# Designing a minibinder for a DUF3090 family protein

The target is a DUF3090 family protein from Propionibacteriaceae.

Target sequence: MELIHRYAFPDRFVSGAVGAPERRVFFVQTRQGSRMTNVVCERQQIRVLAEHISRVLAELEQMDRIFSEAETGRPRPLDVEPLDVPLDEDFRAGTMIITWLPETASLKIELFAPGVYRKMTEPDTLGDDDKVLQVVITLDQARDFIARTGRLLGTHNPSCPFCGQPIWPTGHFCPRSNGYRKPLIDFTE

Starting binder: MAKVVGFHAIYIDDLNIFFRYYDNGEIEVIITGDDGKEYKKIFTKEELEKLEKNFKEVIKKIFR

The two are predicted to dock like this:
Amino acid sequence: MELIHRYAFPDRFVSGAVGAPERRVFFVQTRQGSRMTNVVCERQQIRVLAEHISRVLAELEQMDRIFSEAETGRPRPLDVEPLDVPLDEDFRAGTMIITWLPETASLKIELFAPGVYRKMTEPDTLGDDDKVLQVVITLDQARDFIARTGRLLGTHNPSCPFCGQPIWPTGHFCPRSNGYRKPLIDFTE
Amino acid sequence: MAKVVGFHAIYIDDLNIFFRYYDNGEIEVIITGDDGKEYKKIFTKEELEKLEKNFKEVIKKIFR
């Protein structure tokens, strides 16, 4: 049994959901070849994860550490495929941490089972159920994740016409339109 | 003007905490509430270490 599910630049890193709208179960799924980790998340956890990734990317673009998606000149196909099967829960997410890794220009995403993050300071308290996902993703994978999550969470999260990122109801930090801004576009369009 | 050199975004116990690290050694801590309002403060490393110590002492008294 593996406590830490580690992936570096996996084949797939996606959000998804199954079930009826009133009983929908959300997942963060990571796959490399036949190896796969399925982390069950609440709707709020998925949203916060995508919002934090979006914020980190926007800050990096404003600092000229990365090129915007629009500056690459190529549209990237959105992953619209269902979650891979089998869809067995490996653990349920608690604490989530995003770290910028400047040396490889990548993001480390860490999802901890509930209570595990606190136990990391006292490692002799870790048990068999204390699971962690650690995945390093490219900036393209990060952009794909937030685009997919925007579609997953709502039909009224339009894409920003300047940068292509989802516009959350609380707004977004747009790297192409003079930094931080409230939405320019009415969500009812 | 100080330059940003790093970030951590942490979601723990329903708290949204964003750390922004500056090249002058200062750390900006940003806590976002459920209503989307942000509380921000810039600390030196020494100030954060002192805050951690004092907070642990307060917690011990509250939960004794």

All structures and binding outcomes here are computed, not measured.

## 1. Positions 7, 9 and 10

Q: Is the target bound less tightly after replacing binder Phe7 with Leu, Ala9 with Met and Ile10 with Leu?

A: No, more tightly, by prediction, and this mutant becomes the reference. Leu7 keeps target Leu60, trades Glu59 for Met63 and adds a backbone hydrogen bond to Trp100, suggesting better strand pairing. Met9 still meets target His52 and Ile98, and Leu10 target Ile97. No replacement can take sole credit.

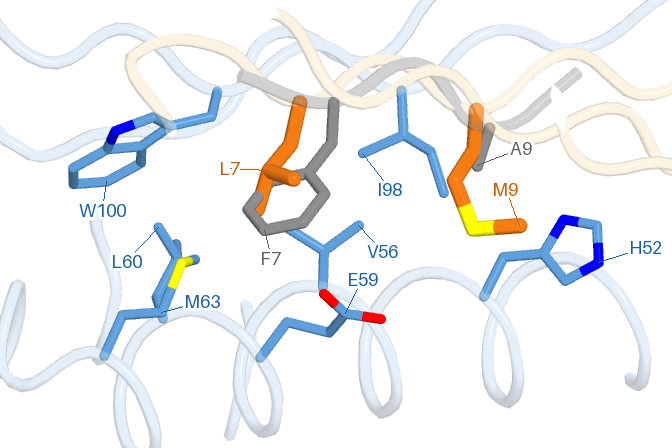
Phe7 to Leu and Ala9 to Met near target His52, Leu60 and Trp100, with old side chains gray, new ones orange and target residues blue. Here and below, any dashes link polar atoms that lie close in one sampled model; the text goes by what most predictions agree on, which may be fewer bonds.

## 2. Positions 4 and 7

Q: Gain, loss or no change from Val4 to Trp and Leu7 to Met?

A: A large predicted loss, with no reliable placement of the binder. In the reference, Val4 and Leu7 share target Met63; bulky tryptophan or flexible methionine may upset that hydrophobic fit.

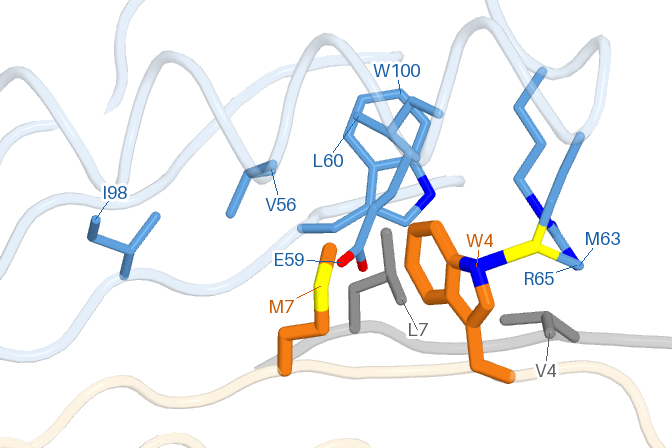
Val4 to Trp and Leu7 to Met near target Leu60, Met63 and Arg65.

## 3. Positions 16 and 52

Q: What do Asn16 to Ser and Glu52 to Asp do to the interaction?

A: They tighten it in the model, and both carry forward. The smaller Ser16 preserves the hydrogen bond to target His52, while binder position 52 makes no lasting contact. The benefit may be indirect: Tyr11 gains a hydrogen bond to target Gln44 and Phe19 reaches target Met120, although Asp13 loses its salt bridge to target Arg118.

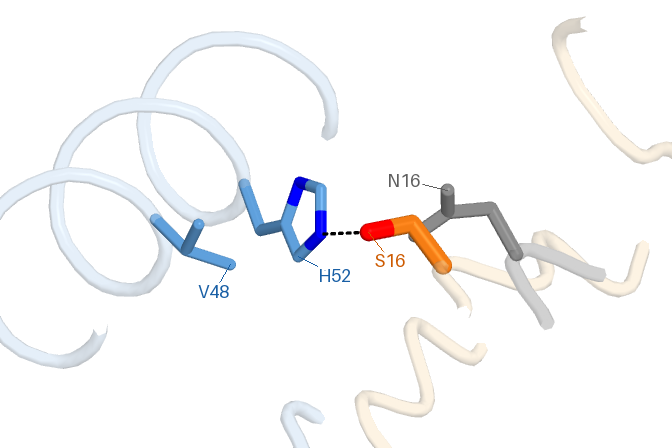
Asn16 to Ser beside target Val48 and His52.

## 4. Positions 8 and 33

Q: Is binding enhanced by His8 to Asp with Gly33 to Ser?

A: No, predicted binding is diminished. His8 lies against target Thr99 and Met120; Asp8 gives up Met120 and hydrogen-bonds to the backbone of target Trp100. The binder shifts, and Leu7 loses target Leu60 and Trp100. Position 33 stays off the interface.

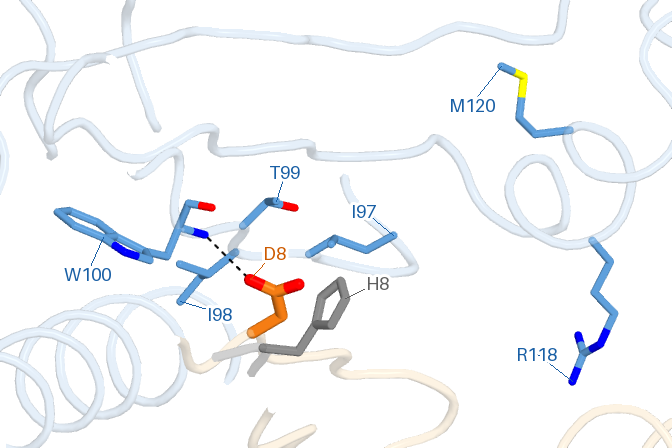
His8 to Asp near target Thr99, Trp100 and Met120.

## 5. Positions 8 and 39

Q: His8 to Asp with Tyr39 to Arg: good idea or bad idea?

A: Neither, really. Predicted binding holds steady, and the reference stays. Asp8 now keeps target Thr99 and Met120 and hydrogen-bonds to the threonine, so aspartate can be accommodated. Neither Tyr39 nor Arg39 engages the target.

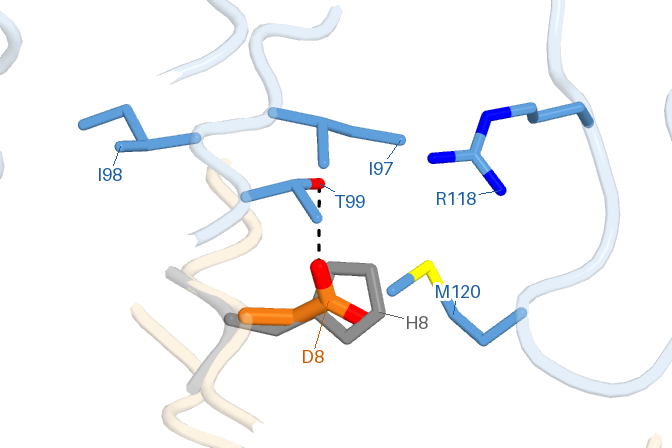
His8 to Asp near target Thr99 and Met120.

## 6. Positions 8 and 53

Q: Does the binder hold less tightly with His8 to Asp and Lys53 to Gln?

A: Yes, less tightly in the model. Asp8 hydrogen-bonds to target Thr99 but loses Met120, Gln53 drops lysine's faint contact with target Tyr117 and Lys119, and the binder moves. Across the Asp8 mutants, predicted binding holds only where Met120 contact survives, hinting that this packing matters.

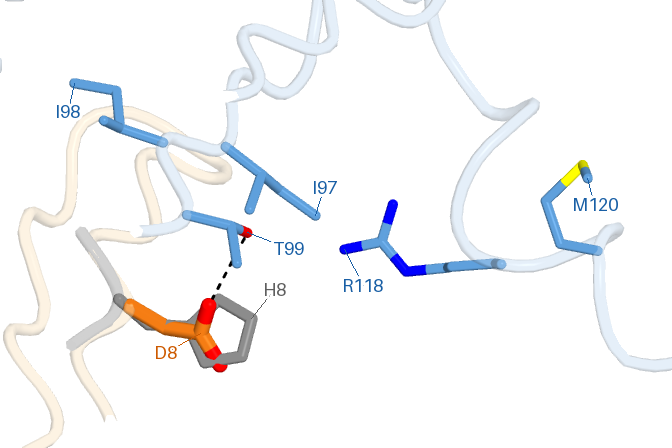
His8 to Asp near target Ile97, Thr99 and Met120.

## 7. Positions 7 and 18

Q: Do Leu7 to Asn and Phe18 to His bring gain, loss or no change?

A: A heavy predicted loss, leaving the binding arrangement uncertain. Leu7 normally nestles against target Leu60, Met63 and Trp100, and Phe18 against target Arg55 and Glu59. More polar side chains probably cover these surfaces poorly.

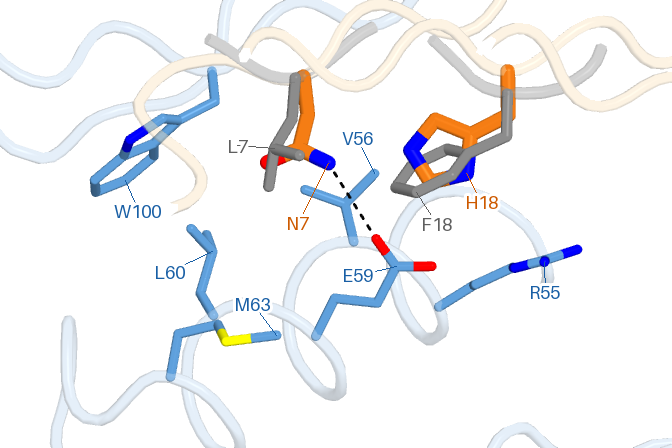
Leu7 to Asn and Phe18 to His near target Arg55, Glu59, Leu60 and Trp100.

## 8. Positions 11 and 35

Q: How do Tyr11 to Leu and Asp35 to Asn affect the interaction?

A: They are predicted to loosen it. Leu11 keeps target Val48 and Met96 and adds His52, but has no hydroxyl for target Gln44, which may explain the decline. Asn35 also loses a glancing contact with target Lys182, and the binder shifts.

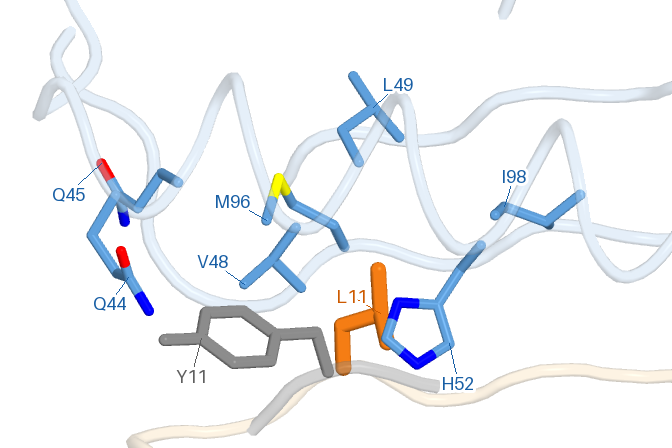
Tyr11 to Leu near target Gln44, Val48 and Met96.

## 9. Positions 18, 48 and 55

Q: Do Phe18 to Leu, Leu48 to Phe and Phe55 to Ile enhance binding?

A: Yes, predicted binding is enhanced, making this the reference. Leu18 keeps target Glu59 but releases Arg55. Binder Phe48 rests on target Met120, where leucine met Thr121, and binder Ile55 withdraws from target Tyr117 and Met120. The new ring may suit methionine better, but the contacts don't clearly explain the gain.

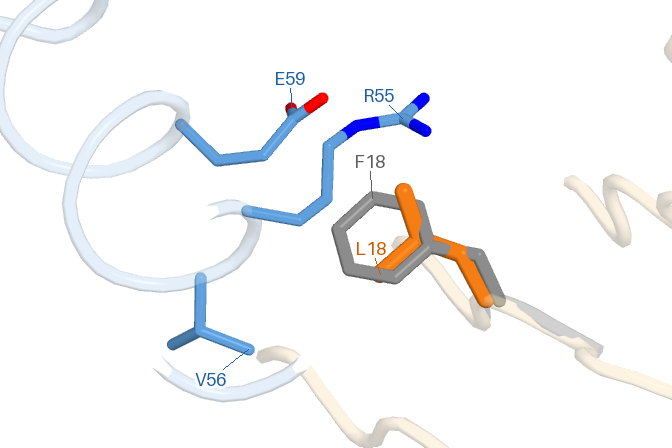
Phe18 to Leu beside target Arg55, Val56 and Glu59.

## 10. Positions 6 and 18

Q: Are Gly6 to Leu and Leu18 to Gln a good idea for binding?

A: A bad idea, by prediction: binding drops sharply and no dependable complex emerges. Gly6 skims target Trp100, possibly leaving little room for leucine. Polar glutamine may also pack against target Glu59 less well than Leu18.

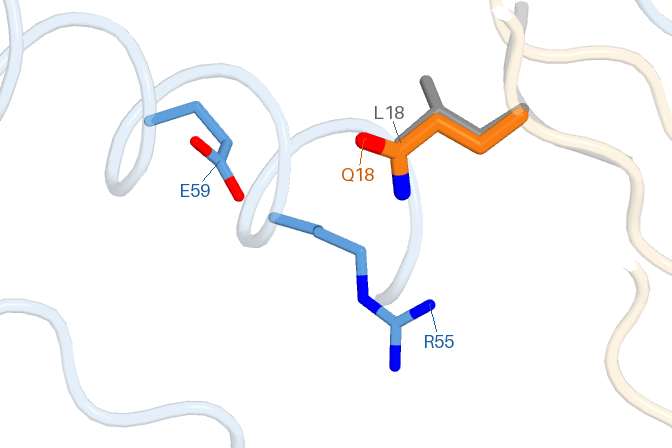
Leu18 to Gln beside target Arg55 and Glu59.

## 11. Positions 10 and 11

Q: Is the target held less tightly after Leu10 to Asn and Tyr11 to Phe?

A: Yes, far less tightly by prediction, with no trustworthy pose. Asparagine offers a polar group where Leu10 covers hydrophobic target Ile97, and phenylalanine lacks the hydroxyl that reaches target Gln44. Either could be responsible.

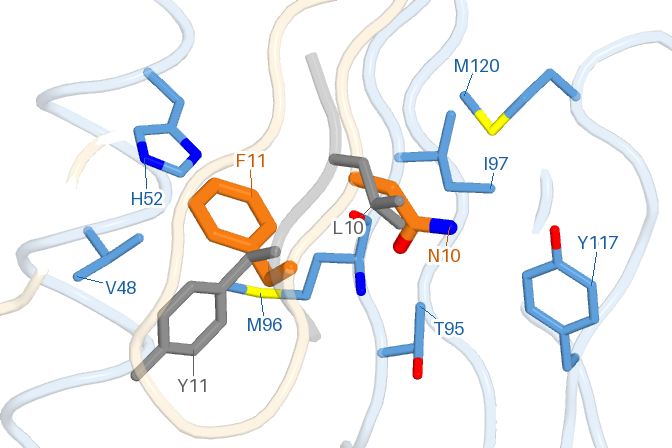
Leu10 to Asn and Tyr11 to Phe, overlaid on the reference pose near target Val48, Met96 and Ile97.

## 12. Positions 12 and 20

Q: Gain, loss or no change with Ile12 to Tyr and Arg20 to Tyr?

A: A large computed loss; the binder cannot be placed with confidence. Removing Arg20 relieves a like-charge encounter with target Arg55 but sacrifices the salt bridge to target Glu59, perhaps a poor trade. Tyr12 also adds bulk where isoleucine just brushes target Thr95.

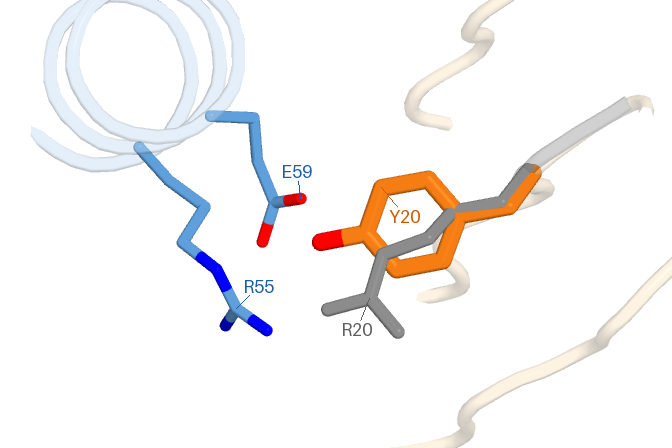
Arg20 to Tyr, overlaid on the reference pose beside target Arg55 and Glu59.

## 13. Positions 7, 10 and 19

Q: What happens to the interaction with Leu7 to Tyr, Leu10 to Met and Phe19 to Met?

A: It loosens greatly in the model. Tyr7 trades target Met63 for Glu59, recalling the starting phenylalanine, and Met9 loses its packing on target Ile98. Met10 keeps target Ile97 and joins Met19 on target Met120. An aromatic ring at position 7 may seat the strand less well.

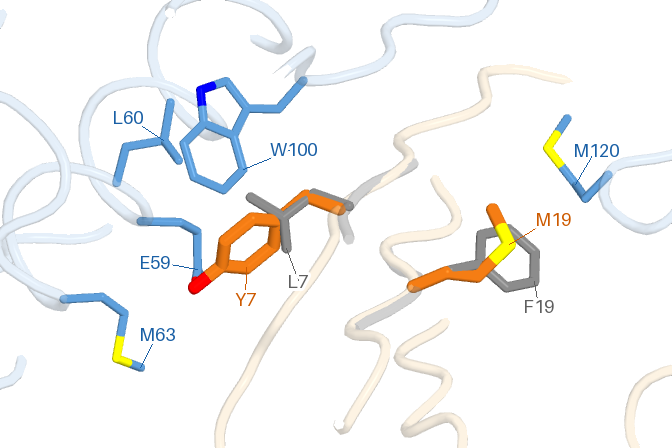
Leu7 to Tyr and Phe19 to Met near target Leu60, Met63 and Met120, with the old binder overlaid on the new pose.

## 14. Positions 16 and 55

Q: Is binding enhanced by Ser16 to Val with Ile55 to Val?

A: No, it is predicted to diminish. Val16 touches target His52 but cannot hydrogen-bond to it as serine and asparagine do. Binder Val55 picks up target Tyr117, while hydrogen bonds from His8 to target Thr99 and Tyr11 to target Gln44 disappear. The added packing apparently fails to compensate.

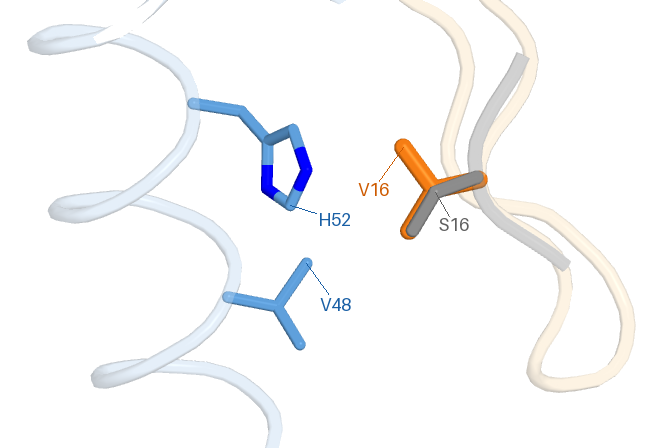
Ser16 to Val near target Val48 and His52, with the old binder overlaid on the new pose.

## 15. Positions 33 and 58

Q: Gly33 to Ser and Val58 to Asp: good idea or bad?

A: Good idea: predicted affinity rises, and this becomes the reference. Neither position contacts the target steadily, before or after, so the contacts offer no explanation.

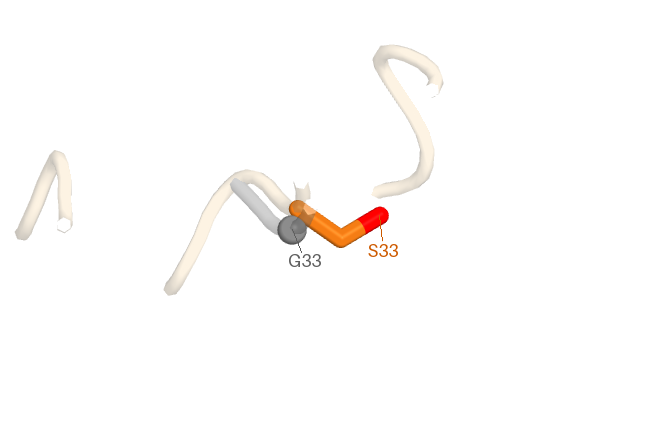
Gly33 to Ser, with the old binder overlaid on the new pose and no target residue close enough to draw.

## 16. Positions 11 and 52

Q: Will the target be bound less tightly after Tyr11 to Lys and Asp52 to Glu?

A: Yes, much less tightly in the model. Binder Asp52 by now touches target Lys119 and hydrogen-bonds to target Met120 and Thr121, and glutamate keeps all this. Lys11 is the likelier cause, losing target Gln44 and bringing charge beside hydrophobic Val48 and Met96. Glu38's salt bridge to target Arg55 also goes.

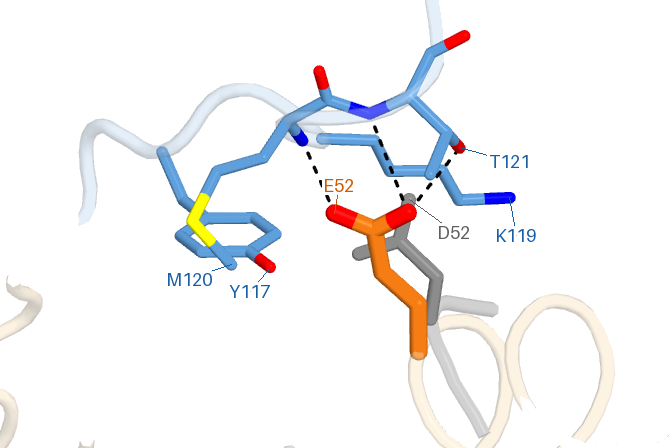
Binder Asp52 to Glu beside target Lys119, Met120 and Thr121.

## 17. Positions 4, 11 and 36

Q: Gain, loss or no change from Val4 to Glu, Tyr11 to Leu and Gly36 to Tyr?

A: A large predicted loss. Glu4 keeps valine's contacts with target Met63 and Arg65, and Tyr36 newly reaches target Glu51, Thr170 and Phe173. But Leu11 again forfeits target Gln44, the binder shifts, and His8 and Phe19 leave target Met120. The new patch seems not to repay these losses.

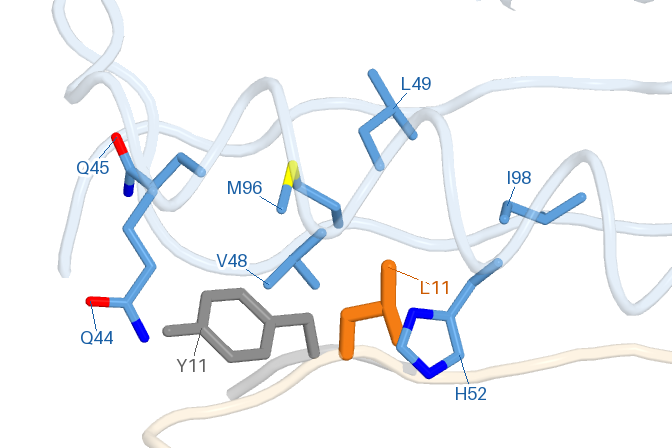
Tyr11 to Leu near target Gln44, His52 and Met96.

## 18. Positions 7, 11 and 21

Q: What do Leu7 to His, Tyr11 to Ser and Tyr21 to Met do to the interaction?

A: They loosen it severely by prediction, leaving no credible pose. Histidine brings polarity to the patch around target Leu60, and serine is probably too short to span target Val48 and Gln44. Tyr21 only grazes target Met120 in the reference.

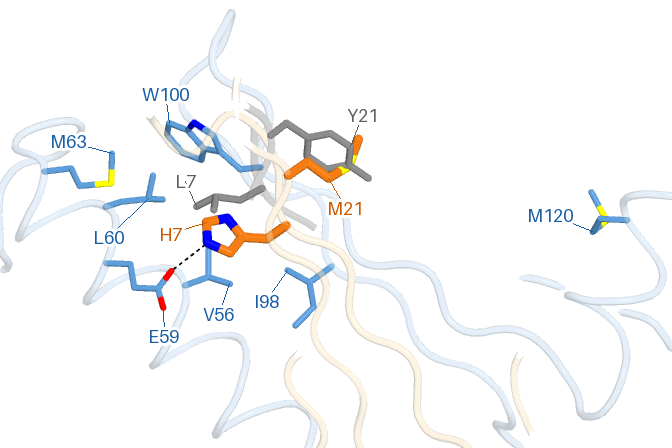
Leu7 to His and Tyr21 to Met near target Leu60, Trp100 and Met120.

## What this target wants

The best design is mutant 15, combining the replacements of mutants 1, 3, 9 and 15. Its modelled interface is confident, and its predicted binding far exceeds the starting binder's.

Final binder: MAKVVGLHMLYIDDLSILFRYYDNGEIEVIITSDDGKEYKKIFTKEEFEKLDKNIKEDIKKIFR

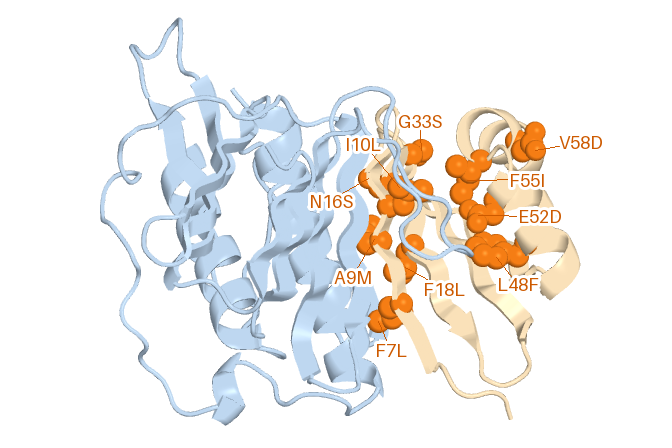
The final complex, with the target pale blue, the binder pale orange and side chains differing from the start as orange spheres.

The predictions favor a binder strand whose positions 7, 9 and 11 pair backbone to backbone with target Trp100, Ile98 and Met96. They favor leucine at 7 for the target's Leu60 and Met63 patch, hydrophobic Met9 and Leu10 over target Ile98 and Ile97, and tyrosine at 11, which both packs and hydrogen-bonds to target Gln44.

Around that strand, they favor a small hydrogen-bonding residue at 16 for target His52, leucine at 18, and Arg20 and Glu38 opposite target Glu59 and Arg55. Binder His8, Phe19, Phe48 and Asp52 surround target Met120.

They disfavor replacing Leu7 or Tyr11, putting polar residues at 10 or 18, and adding bulk at 4, 6 or 12. Since every mutant combines replacements, each single-position preference remains an inference.